The binder, a nanobody, covered a patch of helices and loops on a DUF6922 domain-containing protein from Chitinophagaceae, a surface that mixed aromatic side chains with polar groups and exposed backbone. All structures here, and all calls on whether binding rose, fell or held, were computed rather than measured.

Target sequence: MDKAVKISSVFPKHLFWDVKLEQLDADRDQDLIIPRALFMTSEISFQEDIEKLERIYSSAAIINTLKNTKERISNRVCEMVADRYHIPVFHRYSHR

Starting nanobody: EVQLLESGGGEVQPGGSLRLSCAASGFTFSDSFMSWYRQAPGKQREWVSTINPGGDTFYAESVKGRFTISRDNAKNTLYLQMSSLRAEDTAVYYCAAFEWDDDTGDHDHYWGQGTLVTVKP

Modelled complex:
Amino acid sequence: MDKAVKISSVFPKHLFWDVKLEQLDADRDQDLIIPRALFMTSEISFQEDIEKLERIYSSAAIINTLKNTKERISNRVCEMVADRYHIPVFHRYSHR
Amino acid sequence: EVQLLESGGGEVQPGGSLRLSCAASGFTFSDSFMSWYRQAPGKQREWVSTINPGGDTFYAESVKGRFTISRDNAKNTLYLQMSSLRAEDTAVYYCAAFEWDDDTGDHDHYWGQGTLVTVKP
Repeated sequence: MDKAVKISSVFPKHLFWDVKLEQLDADRDQDLIIPRALFMTSEISFQEDIEKLERIYSSAAIINTLKNTKERISNRVCEMVADRYHIPVFHRYSHR
Repeated sequence: EVQLLESGGGEVQPGGSLRLSCAASGFTFSDSFMSWYRQAPGKQREWVSTINPGGDTFYAESVKGRFTISRDNAKNTLYLQMSSLRAEDTAVYYCAAFEWDDDTGDHDHYWGQGTLVTVKP
């Protein structure tokens, strides 16, 4: 994926309420972007939302970030990610 | 049972104003991210505006400066004040809620049935 991608052109601003979306950098801000892109995902929108991330990040980066994030990400989202990547289920609220 | 009930839609002349309301029940309104979406005939549903639990507001570029989102947590009501309306604002407007439960780490999505706004030529 093109490293010059502007994050503001890929993701909606209401997921990034506490930062300036236009100033986000894919490499520097990975730990924020990955969990925020999935924060409000649903079973219906999940495929579209995760595919946006996959055009920028590897599955390994997505998985590792979600396992270690301090951002709010639901156990259900973690389950959908684990199922998509065929890895053991992981949870944010069972790993605290 | 969760309910989101939109009202305030109607027909208006270009340049006119409307105020949409969304009466909410069945969830903790004050903790939710509340949004307006719209869907014009033949188009996909698009995000219009969001107000988060802390009161921060966000707008799509197409409505920024013309629309104002607000909430009244005491009345469990979400509002959208629309002004300087244009033909391209014609759509069904949907109230949406996203609830995060800090105790369980679960999330929920809720949608209203919509209210029609028509901007006449």

Numbering is sequential along each chain and follows no antibody scheme. At the start, the binder's framework residues Trp47, Thr50 and Phe58 gathered around target His14, while binder Glu61 formed a salt bridge with target Lys13. Phe33 in CDR1 lay against target Trp17 and Phe39. In CDR3, Phe98, Trp100, His107 and His109 covered the target's Phe39 to Thr41, Arg72 to Ser74, and Tyr93. Each variant was compared with the baseline, meaning the best design up to that point.

## Variant 1: positions 50 and 109

From what the model said, changing threonine 50 to serine and histidine 109 to serine likely diminished binding. Thr50 had rested against target His14, and His109 had hydrogen-bonded to the backbone of target Met40 and Thr41. The shorter serines may have fallen short of those partners, but no reliable complex emerged, and neither replacement could be blamed alone.

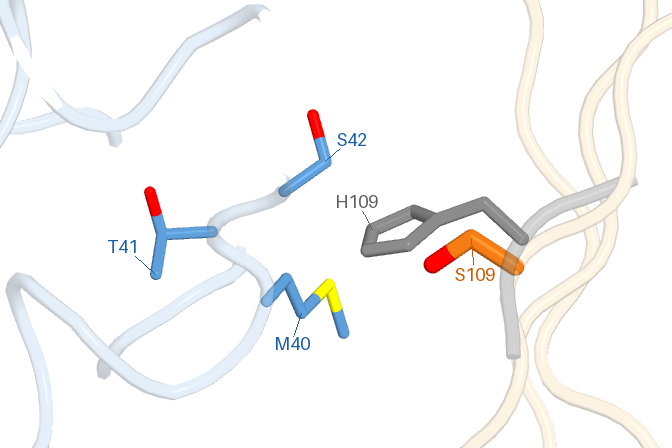
Histidine 109 to serine, with the old side chain gray, the new one orange, and target Met40, Thr41 and Ser42 blue. In every panel, a dashed line is a polar contact in that particular model; a bond that most other predictions lack is treated as absent in the text.

## Variant 2: position 50

With threonine 50 changed to arginine, predicted binding was preserved. Arginine kept the contact with target His14, hydrogen-bonded to its side chain and backbone, and reached target Met40. The cost of confining a long, charged side chain may have cancelled those additions. The starting design remained the baseline.

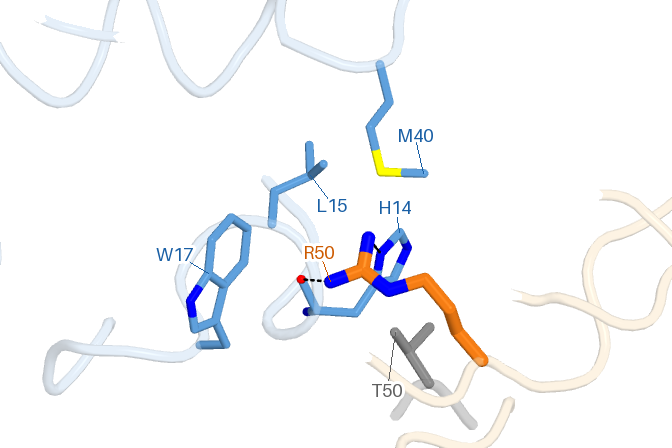
Threonine 50 to arginine, with target His14, Leu15, Trp17 and Met40.

## Variant 3: position 58

My read of the prediction for phenylalanine 58 to tryptophan was a probable loss in affinity. Phe58 had sat against target His14 and Trp17. The larger ring may not have fitted beside them, though the model could not place this variant with confidence. Phenylalanine stayed.

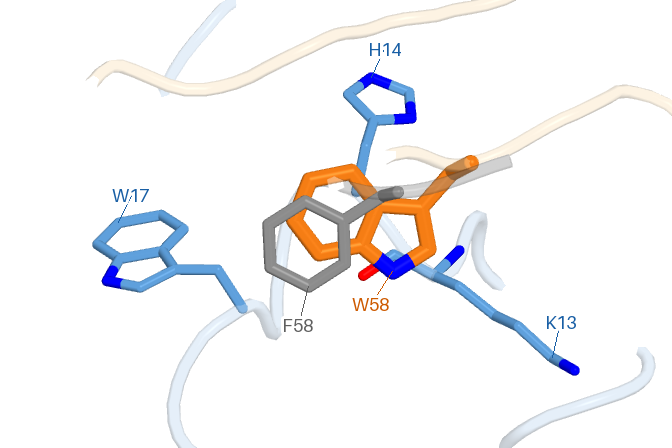
Phenylalanine 58 to tryptophan, with target Lys13, His14 and Trp17.

## Variant 4: position 107

On changing histidine 107 to glutamine, modelled binding improved. The histidine had touched target Ser74 and hydrogen-bonded to the backbone of target Phe39. Glutamine kept the Ser74 contact, added a hydrogen bond to it, and moved its backbone bond to target Thr41. Its flexible amide, both donor and acceptor, seemed well suited to bridging these two loops. Gln107 entered the baseline.

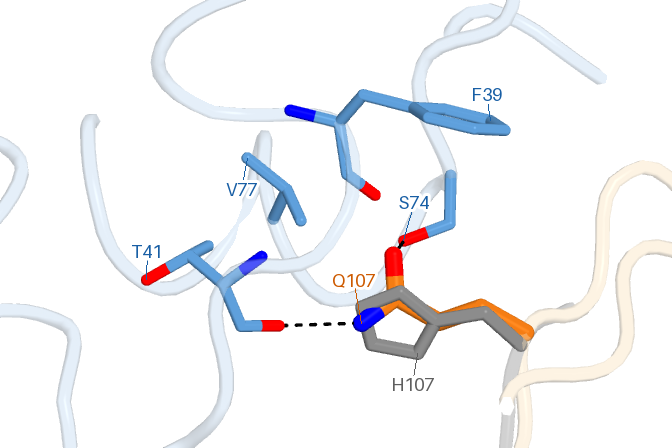
Histidine 107 to glutamine, with target Phe39, Thr41, Ser74 and Val77.

## Variant 5: position 100

On this prediction, tryptophan 100 to aspartate would make binding far weaker. The tryptophan had nestled among target Phe39, Arg72, Ile73, Ser74 and Tyr93. A small carboxylate presumably could not replace that broad, largely nonpolar face, even with an arginine nearby. No dependable bound structure was obtained, and the replacement was dropped.

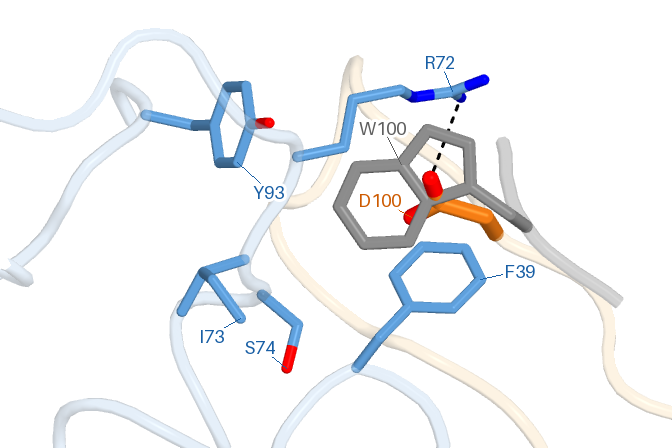
Tryptophan 100 to aspartate, with target Phe39, Arg72, Ile73, Ser74 and Tyr93.

## Variant 6: position 103

For aspartate 103 to glycine, the computed verdict was inconsequential. Neither residue at this CDR3 position held a lasting contact with the target, which probably explained the indifference. Binder Trp47 picked up a contact with target Pro12 to no evident benefit, and the baseline stood.

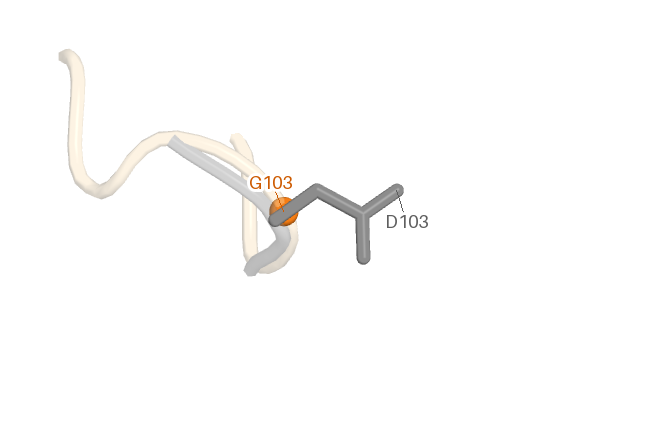
Aspartate 103 to glycine, with no target residue close enough to be drawn.

## Variant 7: position 107

According to the model, glutamine 107 to arginine likely diminished binding by a wide margin. Arginine kept the hydrogen bonds to target Thr41 and Ser74 and also reached target Val77. Elsewhere, binder Asp102 gained a salt bridge with target Arg72 and binder Trp47 met target Pro12, while binder His109 lost touch with target Ser42. These contacts did not explain so large a drop; crowding or partial burial of the charge may have. Gln107 stayed.

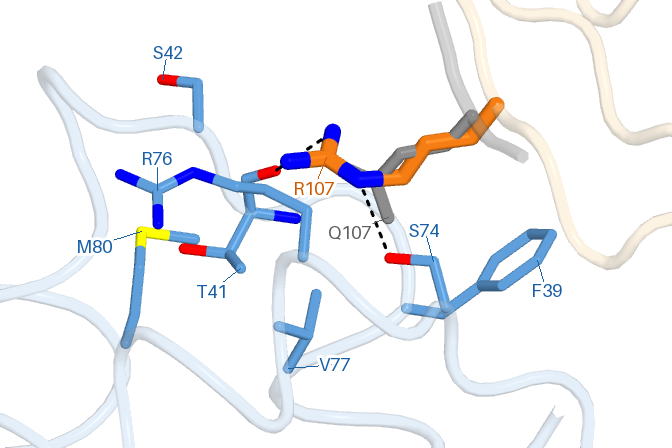
Glutamine 107 to arginine, with target residues including Thr41, Ser74, Arg76 and Val77.

## Variant 8: position 109

With histidine 109 changed to methionine, predicted binding diminished. Methionine still lay against target Met40, but gave up the contact with target Ser42 and the hydrogen bonds to the Met40 and Thr41 backbone. New contacts from binder Trp47 to target Pro12 and His14 did not compensate. The position seemed to need polar atoms as well as bulk, and histidine was kept.

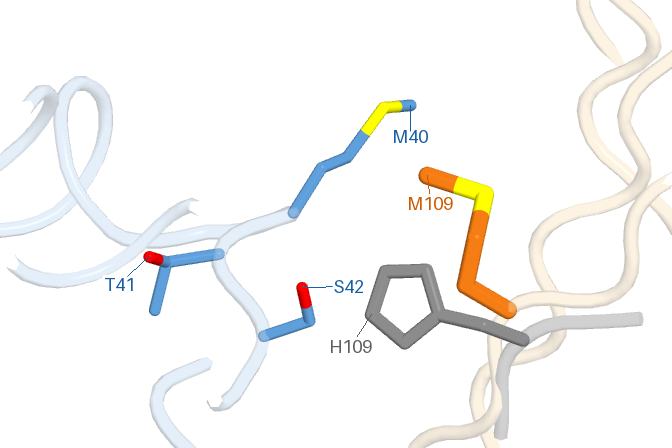
Histidine 109 to methionine, with target Met40, Thr41 and Ser42.

## Variant 9: position 104

I read the prediction for threonine 104 to aspartate as a probable loss in affinity. Both side chains, in the middle of CDR3, only grazed target Tyr93, so the contacts offered no explanation. The baseline was unchanged.

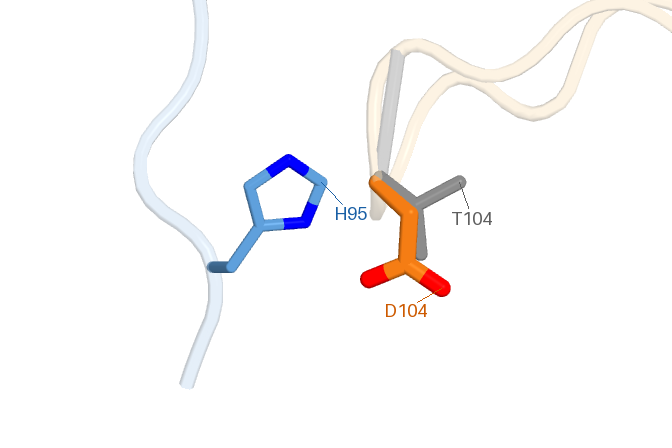
Threonine 104 to aspartate, with target His95.

## Variant 10: positions 107 and 109

Under glutamine 107 to lysine together with histidine 109 to phenylalanine, modelled binding was severely impaired. The original pair had supplied hydrogen bonds to target Met40, Thr41 and Ser74. Phenylalanine's ring cannot make such bonds, and lysine brings a positive charge, as arginine had. Either could have hurt, but no trustworthy complex was available to inspect. Neither was retained.

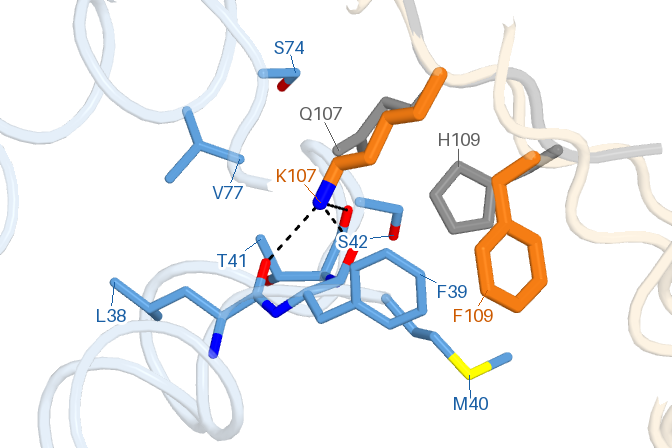
Glutamine 107 to lysine and histidine 109 to phenylalanine, with target residues including Met40, Thr41, Ser42 and Ser74.

## Variant 11: position 105

Changing glycine 105 to tyrosine was expected to make binding weaker. This CDR3 glycine had only brushed target Ser74, Asn75 and Tyr93. The new ring settled against Tyr93, but binder Trp100 lost its own contact there, suggesting that the two competed for the same surface. The loop may also have needed glycine's flexibility. Gly105 stayed.

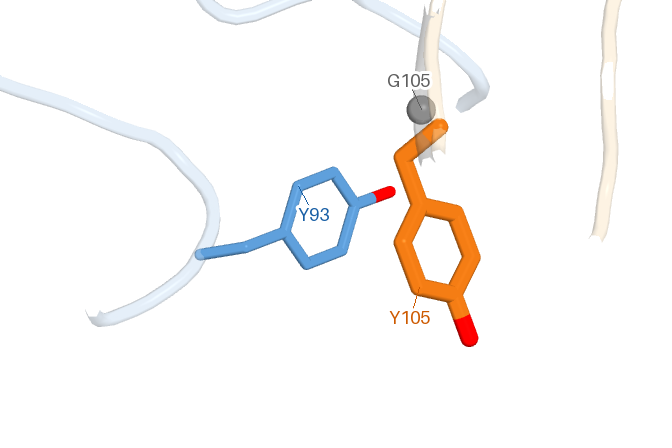
Glycine 105 to tyrosine, with target Tyr93.

## Variant 12: position 104

For threonine 104 to glutamine, the model's verdict was detrimental. Glutamine, like threonine, made only glancing contact with target Tyr93. Since a neutral replacement had now lost ground as well as an acidic one, charge alone was an unlikely cause, and threonine's branched side chain may have helped shape the loop. The baseline held.

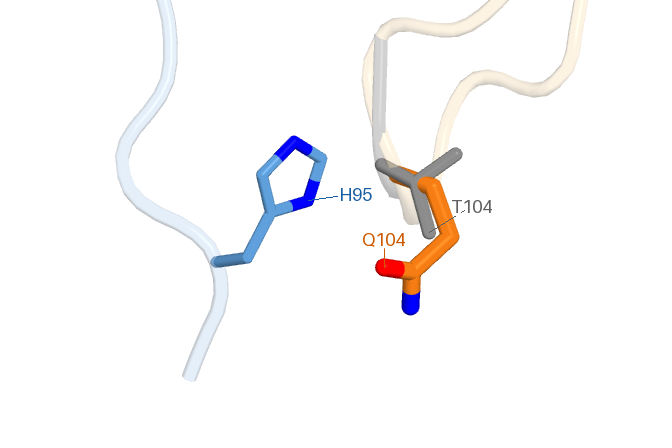
Threonine 104 to glutamine, with target His95.

## Variant 13: positions 58 and 104

Going by the model, phenylalanine 58 to asparagine plus threonine 104 to tyrosine likely reduced binding. Asn58 still touched target Lys13 and His14 but no longer reached Trp17, while Tyr104 leaned on target His95. Losing the aromatic pairing with Trp17 was a plausible cause, but other replacements at position 104 had been costly on their own. Both changes were set aside.

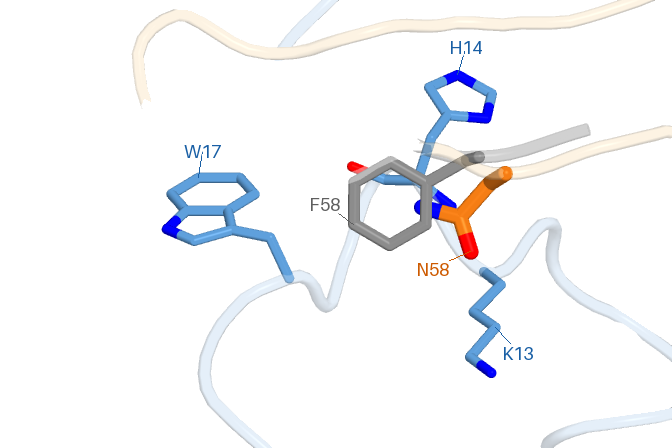
Phenylalanine 58 to asparagine, with target Lys13, His14 and Trp17.

## Variant 14: position 33

With phenylalanine 33 changed to tryptophan, predicted binding was enhanced. Both rings contacted target Trp17, Phe39 and Met40, so the larger indole probably covered the same hydrophobic patch more fully. Binder Gln107 also gained a hydrogen bond to the backbone of target Phe39. Trp33 joined Gln107 in the baseline.

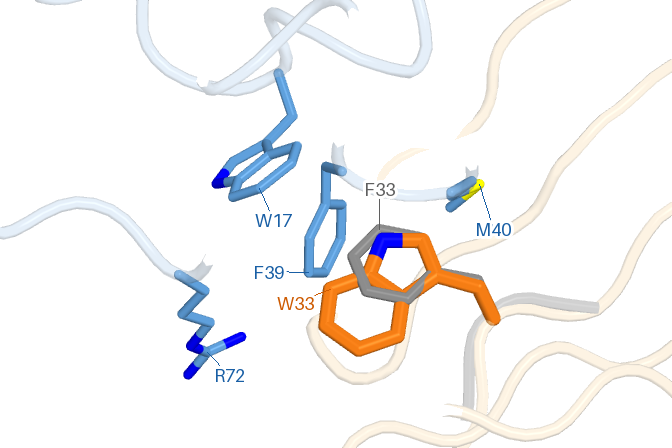
Phenylalanine 33 to tryptophan, with target Trp17, Phe39, Met40 and Arg72.

## Variant 15: positions 100 and 106

My read on tryptophan 100 to phenylalanine with aspartate 106 to asparagine was a probable gain in computed affinity. Phe100 kept all of tryptophan's target partners, and position 106 made no stable contact before or after. Nearby, the backbones of binder Thr104 and Gly105 formed hydrogen bonds with target Asn75. Binder His109 regained its bond to the backbone of target Thr41, while Gln107 lost its bond to target Phe39.

The smaller ring, the removed charge or both may have let CDR3 settle closer. Their effects were not separated, and both were carried forward.

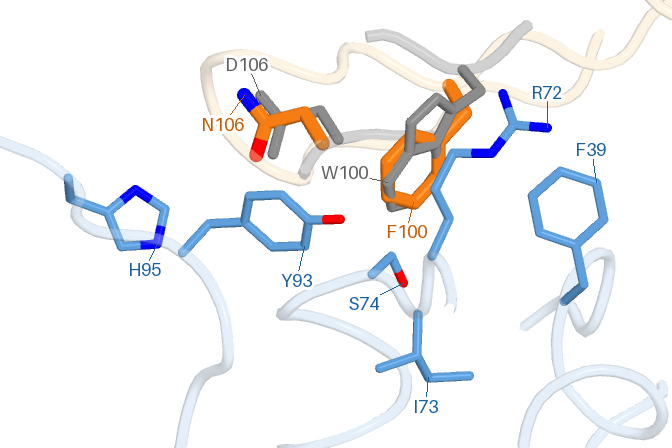
Tryptophan 100 to phenylalanine and aspartate 106 to asparagine, with target residues including Phe39, Arg72, Ile73, Ser74 and Tyr93.

## Variant 16: position 50

After changing threonine 50 to asparagine, modelled binding was preserved. Asparagine, also small and polar, rested against target His14 as threonine had. Binder Trp33 lost its contact with target Trp17 without a clear penalty. With nothing gained, Thr50 stayed.

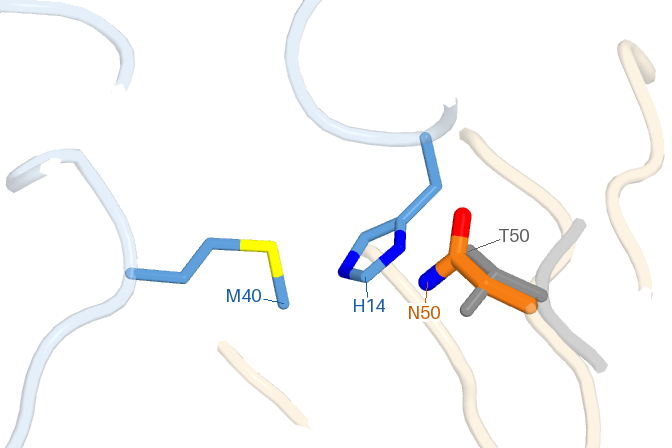
Threonine 50 to asparagine, with target His14 and Met40.

## The overall picture

The best design carried phenylalanine 33 to tryptophan, tryptophan 100 to phenylalanine, aspartate 106 to asparagine and histidine 107 to glutamine. It was predicted to bind far better than the start, and its interface was modelled with confidence.

Final nanobody: EVQLLESGGGEVQPGGSLRLSCAASGFTFSDSWMSWYRQAPGKQREWVSTINPGGDTFYAESVKGRFTISRDNAKNTLYLQMSSLRAEDTAVYYCAAFEFDDDTGNQDHYWGQGTLVTVKP

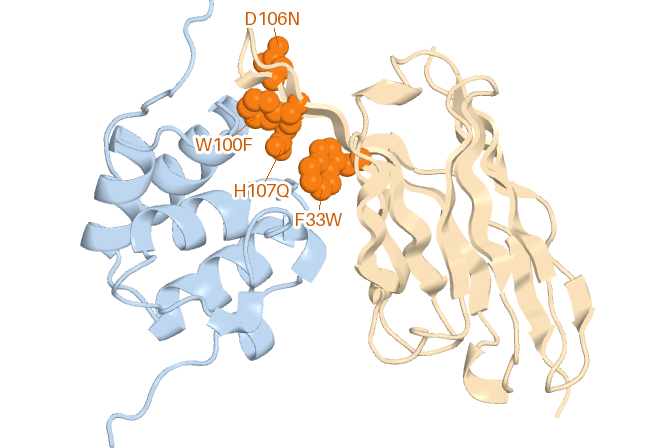
The whole final complex, with the target pale blue, the binder pale orange, and side chains that differ from the start as orange spheres.

The predictions favored an aromatic core with neutral hydrogen-bonding residues beside it. Binder Trp33 and Phe98 covered target Phe39 and Met40, binder Phe58 met target His14 and Trp17, and a ring at binder position 100 spanned target Phe39, Arg72 to Ser74, and Tyr93. That ring did best as phenylalanine paired with Asn106. On the polar side, binder Gln107 and His109 engaged the target's Met40 and Thr41 backbone and Ser74, while binder Thr104 and Gly105 offered their backbones to target Asn75. Binder positions 50 and 103 tolerated the single replacements tried.

The predictions argued against aspartate at binder position 100, a positive charge at 107, a nonpolar side chain at 109, a bulky one at 105, and the replacements tried for Phe58 and Thr104. Ring size had to suit the site, since tryptophan helped at 33 and hurt at 58, and extra contacts alone did not ensure better predicted binding.